# Mutating a minibinder against a TlpA family reductase

The target is a TlpA family protein disulfide reductase from Cytophagales.

Target sequence: MIKPATLFLATFLLTVMSYAQVASDLPAMHVTGLDGKNFSVKSLKGKTVVVMFQPDCDHCQREATQIQENIAAFKPYQLYFITTATSAEIKKFAAEYKLNTYANVHFGTTTLGDILGTYGPIETPSLYIYNADGRLVKKFNGEANIHVVKKHL

Starting binder: SEAERRVREVLDRYGVPPEASRLIMLAAASLRAFLKASAGMSDEEVQEIFEAYMAVVKSALQLTMPTGAAARIYAEIREILEEMKAEERRKLQ

Predicted structure:
């Protein structure tokens, strides 16, 4: 006989793992841009790269440097850097890594619950490449070699 | 449980935000319940599930704590939960 608490806890794990499968297409995750406006990731059009990061994370800082140094390879894509950090922290990061100078690079903030509910457990940084139809091409969980990332762009 | 009490103490000591703390405590409780019901499962199967729970803990910390603190807190919580896993598995032998 399965006790109610055991069933509830097993359901919790399955729910978390089910949300990871939803991330195979551009997901319905709400993000607040630096202009204060909310948008859904699912509404994004064209080739898209989503980068989950934290401004004080050294792996994220390295990946941001590598992306900036290789920004030409991302020209066909809209890049969205998404975090749970504050707008002020994001603006400082974007300026420090010179990512605030490209029209195809965007920053936004969301919540822990939104990220986990949408993408499941992630490491920072993580990077998701979506084609023009909004389908996932490649996912990198943790810092990725920029030359490997570029092979999928 | 003693593991859950120890995890709560770590979260409180480092000032982990309530949202992350609630999720981590739920994950710890769920893991404990899973381990108690894991008779008949191979160590490999149990380890896969254990790592899934630890991935949730790691994400919650990485997304809410300064990077250095997140790593230290994760290491402390992982040690507690590894001990809990070993104890619960021993009880099933």
């Amino acid at each position: 006989m399965i006790k109610p608490a055991t069933l509830f806890l097993a359901t919790f794990l399955l729910t978390v793992m089910s949300y990871a499968q939803v991330a195979s297409d551009l997901p319905a995750m709400h993000v607040t841009g630096l202009d204060g406006k909310n948008f859904s990731v699912k509404s994004l059009k064209g080739k898209t790269v989503v980068v989950m990061f934290q401004p004080d994370c050294d792996h994220c800082q390295r990946e941001a440097t590598q992306i900036q140094e290789n920004i030409a390879a991302f020209k066909p894509y809209q890049l969205y850097f998404i975090t749970t950090a504050t707008s002020a922290e994001i603006k400082k990061f974007a300026a420090e890594y010179k990512l605030n100078t490209y029209a195809n690079v965007h920053f936004g903030t969301t919540t822990l619950g939104d990220i986990l509910g949408t993408y499941g457990p992630i490491e920072t940084p993580s990077l998701y490449i979506y084609n023009a139809d909004g389908r996932l091409v490649k996912k990198f969980n943790g810092e990725a070699n920029i030359h490997v990332v570029k092979k999928h762009l | 449980s003693e593991a859950e009490r120890r995890v709560r103490e770590v979260l409180d000591r480092y000032g982990v935000p309530p949202e992350a703390s609630r999720l981590i405590m739920l994950a710890a409780a769920s893991l404990r319940a899973f381990l108690k019901a894991s008779a008949g499962m191979s160590d490999e199967e149990v380890q896969e599930i254990f790592e899934a729970y630890m991935a949730v803990v790691k994400s919650a910390l990485q997304l809410t704590m300064p990077t250095g603190a997140a790593a230290r807190i994760y290491a402390e919580i992982r040690e507690i939960l590894e001990e809990m896993k070993a104890e619960e598995r021993r009880k099933l032998q």

All structures and binding changes here are computed predictions, not laboratory measurements.

## 1. Binder position 29

Would the alanine 29 to leucine variant be predicted to bind more weakly than the starting design, or more strongly?

Result: Probably neither; roughly equal. On the binder's second helix, Ala29 only grazes the target's Leu9, and the larger leucine finds no lasting partner. The starting design remains the current lead.

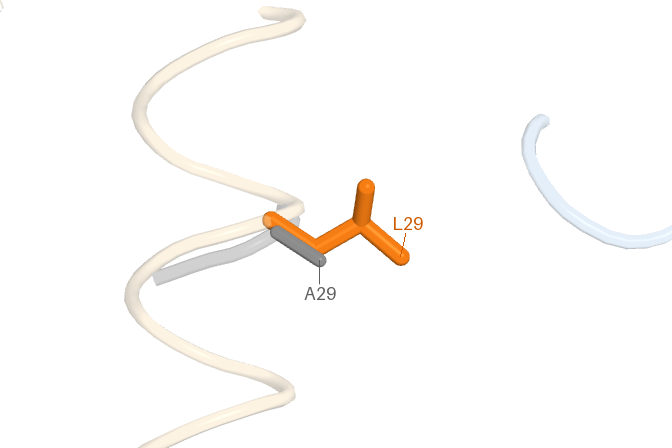
Alanine 29 to leucine, with the old side chain gray and the new one orange; target residues, blue in close-ups, are too distant to appear here. Here and below, any dashes link polar atoms that lie close in one sampled model; the discussion ignores those that don't recur across predictions.

## 2. Binder positions 26, 30 and 63

Is the binder improved by leucine 26 to valine, serine 30 to leucine and leucine 63 to asparagine?

Result: It appears not; predicted binding worsens sharply, and no reliable complex emerges. In the current lead, Leu63 on the third helix nestles against the target's Thr84, Leu112, Ile115 and Ile122. Polar asparagine probably suits this greasy pocket poorly, though the two second-helix mutations may contribute.

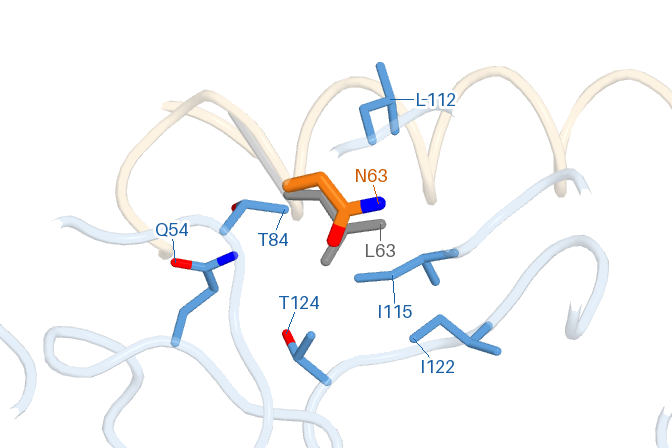
Leucine 63 to asparagine, overlaid on the earlier design's pose, with target residues including Thr84, Leu112, Ile115 and Ile122.

## 3. Binder positions 19, 55 and 63

Do glutamate 19 to glutamine, alanine 55 to valine and leucine 63 to glutamine make this a weaker predicted binder?

Result: Yes, far weaker in the prediction, which cannot place the binder with confidence. Again a polar amide replaces the leucine in the pocket. Valine might also crowd the target's Pro121, where the binder's Ala55 rests, so the cause is uncertain.

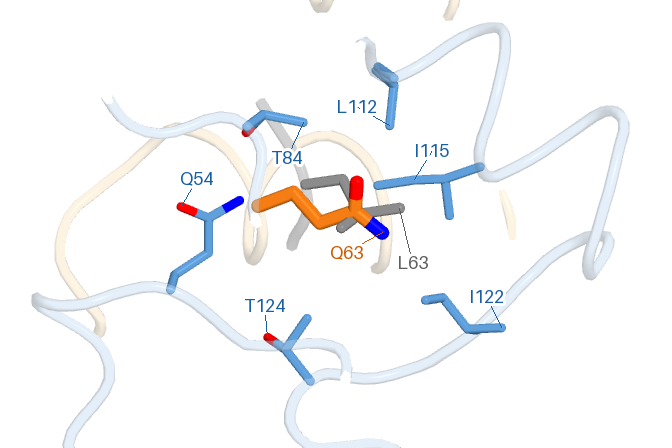
Leucine 63 to glutamine, with target residues including Thr84, Leu112, Ile115 and Ile122.

## 4. Binder positions 19, 30 and 58

Do glutamate 19 to aspartate, serine 30 to aspartate and lysine 58 to glutamate weaken or strengthen predicted binding?

Result: Neither; it holds about steady, and the current lead stays. The binder loses the salt bridge from Lys58 to the target's Glu123, while Asp30 lies against the target's Ala10 and Leu13 instead of Leu9. Other contacts come and go, so the bridge is either dispensable or compensated for.

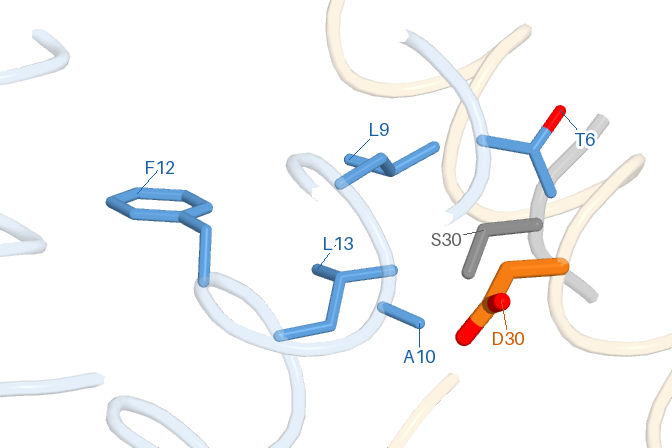
Serine 30 to aspartate, with target residues including Leu9, Ala10 and Leu13.

## 5. Binder position 30

Would the serine 30 to methionine variant be expected to bind more weakly than the current lead, or more strongly?

Result: Probably neither, and the mutation is not kept. Serine sits against the target's Leu9, whereas methionine merely brushes it. The longer, greasier side chain apparently finds nothing to fill.

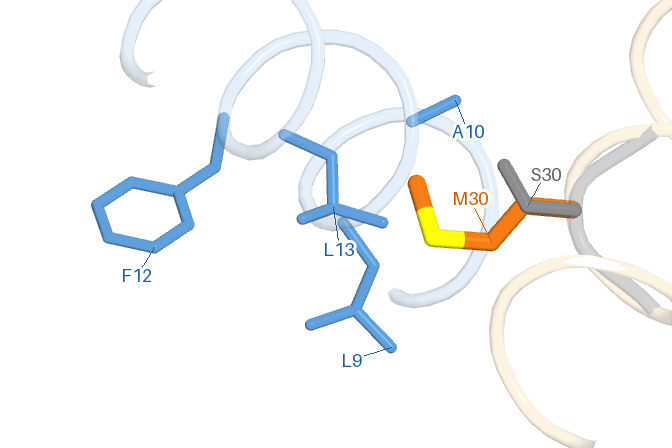
Serine 30 to methionine, with the target's Leu9, Ala10, Phe12 and Leu13.

## 6. Binder positions 23, 30 and 58

Is the binder improved by leucine 23 to alanine, serine 30 to glycine and lysine 58 to isoleucine?

Result: It appears not; predicted binding worsens. Leu23, on the second helix, leans on the target's Phe12, but alanine only skims the target's Leu116. Positions 30 and 58 lose their partners, and the binder's Thr67 loses a hydrogen bond to the target's Asp56 and its packing against Cys57. These losses plausibly add up.

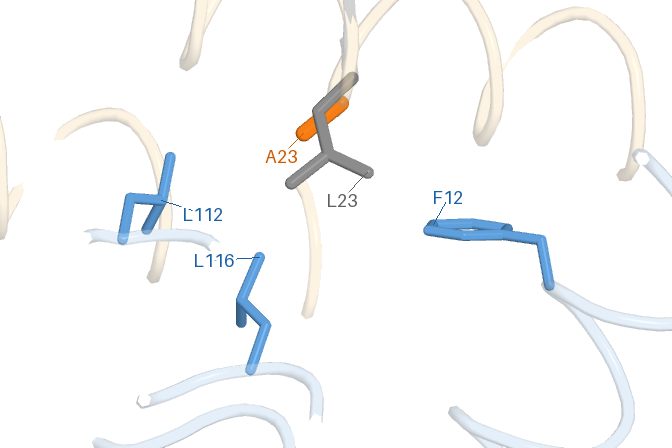
Leucine 23 to alanine, with the target's Phe12, Leu112 and Leu116.

## 7. Binder positions 19, 55 and 59

Do glutamate 19 to glutamine, alanine 55 to valine and serine 59 to alanine make this a weaker predicted binder?

Result: Yes, much weaker, with no dependable pose in the model. Ser59, on the third helix, touches the target's Pro121 and hydrogen bonds to the backbone of its Ile122. Alanine lacks the hydroxyl for that bond. However, the other two mutations also appear in variant 3 and could share the blame.

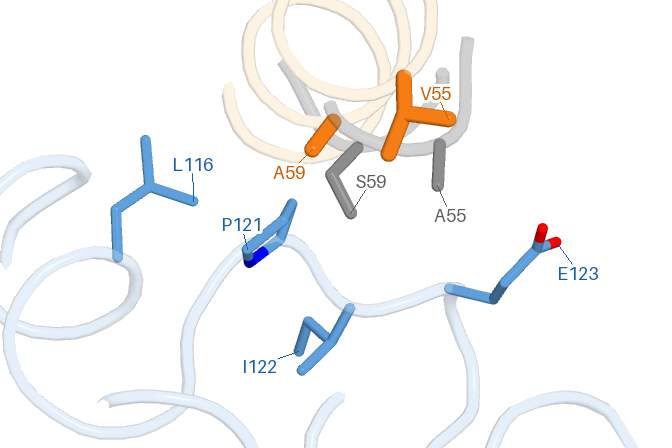
Serine 59 to alanine and alanine 55 to valine, with the target's Leu116, Pro121, Ile122 and Glu123.

## 8. Binder position 53

Does tyrosine 53 to tryptophan weaken or strengthen modelled binding?

Result: Neither; it stays about level, and the current lead stands. On the third helix, tyrosine contacts the target's Leu13, while tryptophan contacts neighboring Phe12. This looks like an even trade between hydrophobic partners.

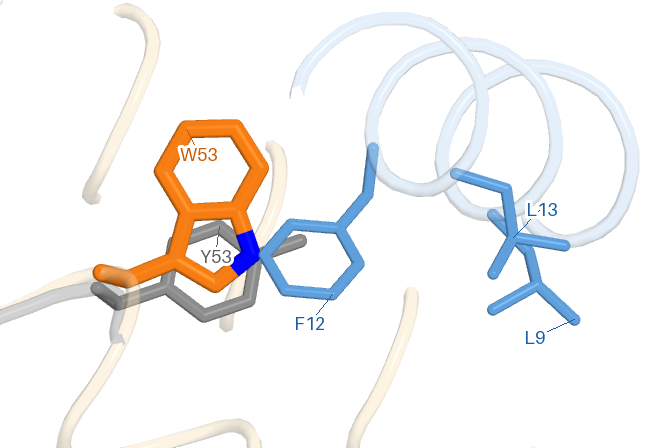
Tyrosine 53 to tryptophan, with the target's Leu9, Phe12 and Leu13.

## 9. Binder positions 58, 60 and 62

Would a variant with lysine 58 to glutamine, alanine 60 to lysine and glutamine 62 to tyrosine be predicted to bind more weakly or more strongly?

Result: Far more weakly, most likely, and its placement is uncertain. Tyrosine probably cannot reproduce the hydrogen bond from the binder's Gln62 to the backbone of the target's Thr124. Lysine at 60 would also bring a charge near the target's hydrophobic Leu112. The effects cannot be separated.

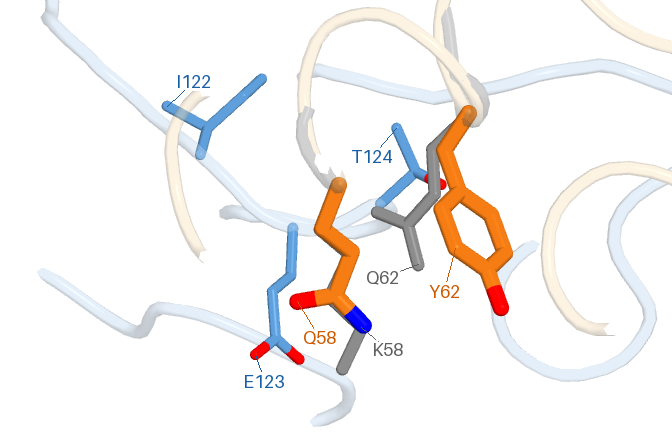
Glutamine 62 to tyrosine and lysine 58 to glutamine, overlaid on the earlier design's pose, with the target's Ile122, Glu123 and Thr124.

## 10. Binder position 23

Is the binder improved by leucine 23 to tyrosine?

Result: It appears so; predicted binding strengthens. Where leucine meets the target's Phe12, tyrosine lies across Leu112, Gly113 and Leu116 on another target helix. Glycine has no side chain, which may leave room for a flat ring beside the two leucines. This variant becomes the current lead.

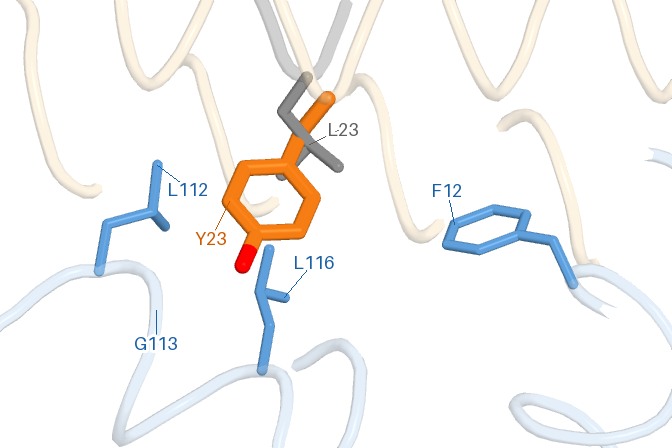
Leucine 23 to tyrosine, with the target's Phe12, Leu112, Gly113 and Leu116.

## 11. Binder position 59

Does serine 59 to asparagine make this a weaker predicted binder?

Result: Yes, by a wide margin. Asparagine keeps the hydrogen bond to the target's Ile122 backbone, but the binder's Lys58 and Gln62 lose their links to the target's Glu123 and Thr124. The extra bulk seems to disturb the fit along this target loop.

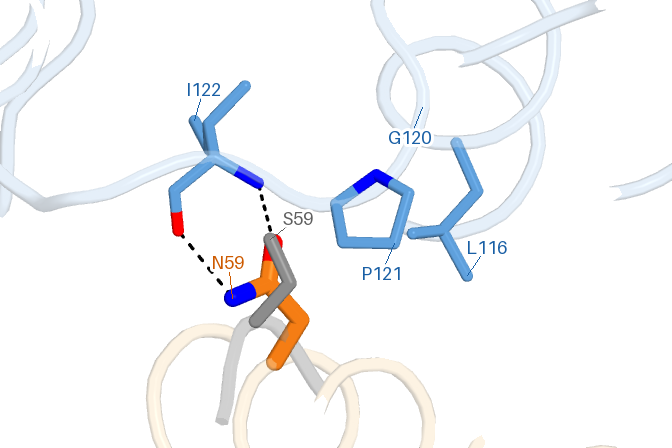
Serine 59 to asparagine, with the target's Leu116, Gly120, Pro121 and Ile122.

## 12. Binder positions 29, 58 and 60

Do alanine 29 to histidine, lysine 58 to glutamate and alanine 60 to proline weaken or strengthen predicted binding?

Result: They weaken it. His29 and Glu58 make no lasting contact. Pro60 presses on the target's Leu112, while the binder's Tyr23 and Leu63 lose packing against the target's Gly113 and Thr84, respectively. Since variant 4 tolerates Glu58, proline straining the third helix is a reasonable but unproven explanation.

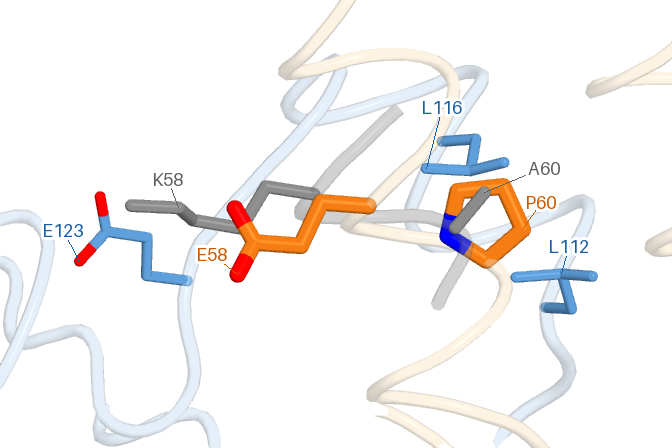
Alanine 60 to proline and lysine 58 to glutamate, with the target's Leu112, Leu116 and Glu123.

## 13. Binder position 59

Would the serine 59 to aspartate variant be expected to bind more weakly than the current lead, or more strongly?

Result: Much more weakly, most likely, with no convincing docked arrangement. Aspartate is larger than serine, charged and normally unable to donate a side-chain hydrogen bond. Any of these could suit the snug spot beside the target's Pro121 and Ile122 poorly.

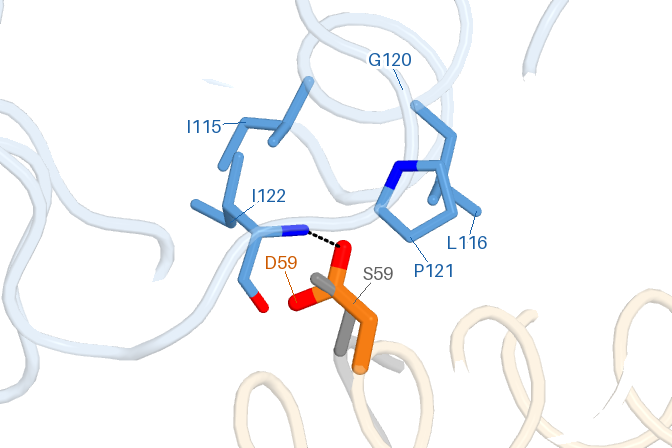
Serine 59 to aspartate, with target residues including Leu116, Pro121 and Ile122.

## 14. Binder positions 52, 55 and 59

Is the binder improved by alanine 52 to tyrosine, alanine 55 to glycine and serine 59 to aspartate?

Result: It appears not; predicted binding falls steeply, and the pose is unresolved. Asp59 alone does this in variant 13, and its companions offer no rescue. Glycine also removes the methyl group facing the target's Pro121, while Ala52 has no stable contact to lose.

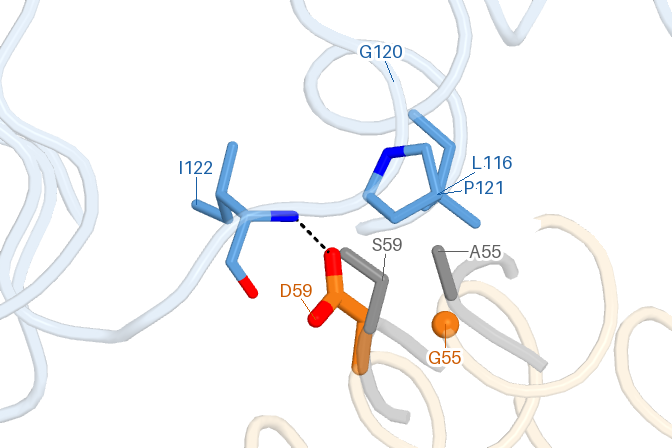
Serine 59 to aspartate and alanine 55 to glycine, with the target's Leu116, Gly120, Pro121 and Ile122.

## 15. Binder positions 26, 62 and 63

Do leucine 26 to valine, glutamine 62 to arginine and leucine 63 to lysine make this a weaker predicted binder?

Result: Yes, far weaker, with no trustworthy modelled complex. Burying lysine's charge in the hydrophobic pocket is probably costly. The other mutations also put at risk Leu26's packing against the target's Phe12 and Gln62's bond to the target's Thr124.

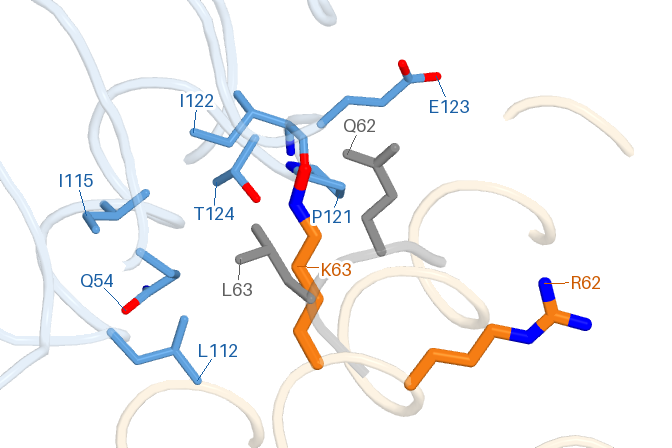
Leucine 63 to lysine and glutamine 62 to arginine, with target residues including Leu112, Ile115, Ile122 and Thr124.

## 16. Binder position 63

Does leucine 63 to histidine weaken or strengthen computed binding?

Result: It weakens it greatly. Histidine stays in the pocket and gains a hydrogen bond to the target's Ile122 backbone, but gives up leucine's packing against Thr84 and Ile122. The binder also loses its salt bridge to the target's Glu123 and its hydrogen bonds to Asp56. A new polar bond seems a poor substitute for hydrophobic fit.

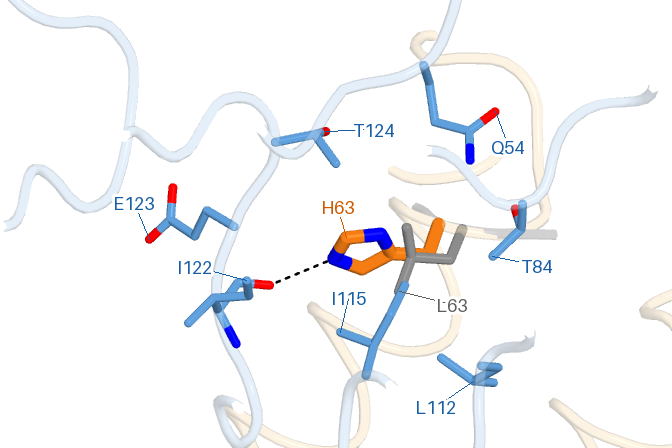
Leucine 63 to histidine, with target residues including Thr84, Leu112, Ile115, Ile122 and Thr124.

## 17. Binder positions 63, 68 and 79

Would a variant with leucine 63 to phenylalanine, glycine 68 to arginine and glutamate 79 to arginine be predicted to bind more weakly or more strongly?

Result: More strongly, most likely, and it becomes the current lead. Phe63 keeps contact with the target's Thr84, Ile115 and Ile122, leaves Leu112, and reaches Gln54 and Thr124, adding a backbone hydrogen bond to Gln54. Neither arginine, both on the fourth helix, touches the target consistently. A larger nonpolar ring filling the pocket is a plausible explanation, but no variant isolates it.

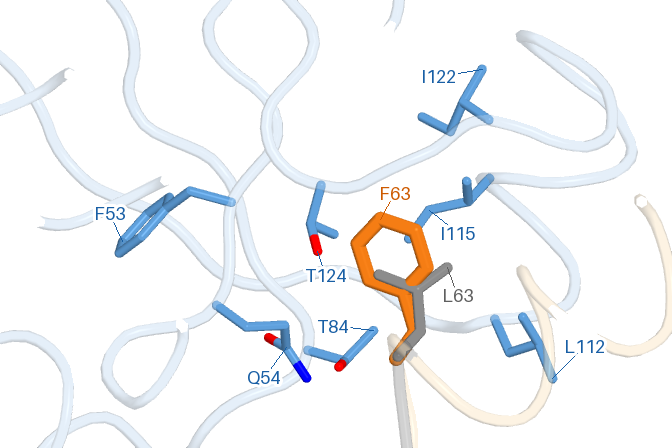
Leucine 63 to phenylalanine, with target residues including Gln54, Thr84, Ile115, Ile122 and Thr124.

## What the predictions favor

Variant 17 is the best overall, carrying Tyr23, Phe63, Arg68 and Arg79. Its interface is confidently modelled, and its predicted binding is far better than the starting design's.

Final binder: SEAERRVREVLDRYGVPPEASRYIMLAAASLRAFLKASAGMSDEEVQEIFEAYMAVVKSALQFTMPTRAAARIYAEIRRILEEMKAEERRKLQ

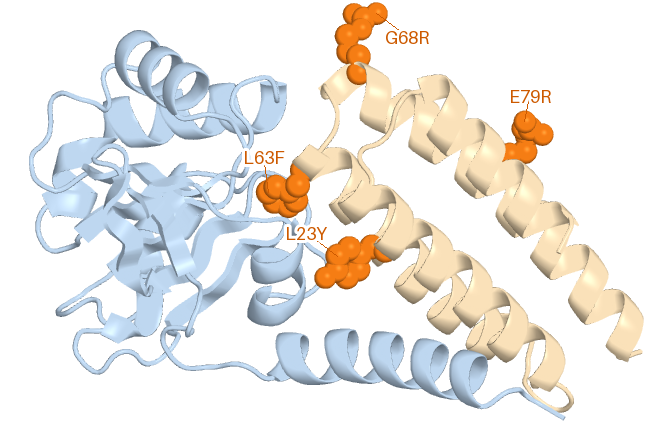
The final complex, with the target pale blue, the binder pale orange and side chains that differ from the start as orange spheres.

The predictions favor a binder anchored by its third helix. Position 63 wants a large hydrophobic side chain, leucine or phenylalanine, against the target's Thr84, Ile115 and Ile122. Position 59 wants serine, small enough to sit by the target's Pro121 while hydrogen bonding to the Ile122 backbone. On the second helix, tyrosine is favored at 23, covering the target's Leu112, Gly113 and Leu116.

The binder's Leu26, Ala55 and Gln62 look worth keeping, although they are only changed alongside other residues. So does Thr67, which is never mutated and hydrogen bonds to the target's Asp56. Binder positions 29, 30 and 53 tolerate the single mutations tried, and the Lys58 salt bridge appears optional.

The predictions argue against polar or charged side chains at 63, larger or charged ones at 59 and, more tentatively, proline or lysine at 60.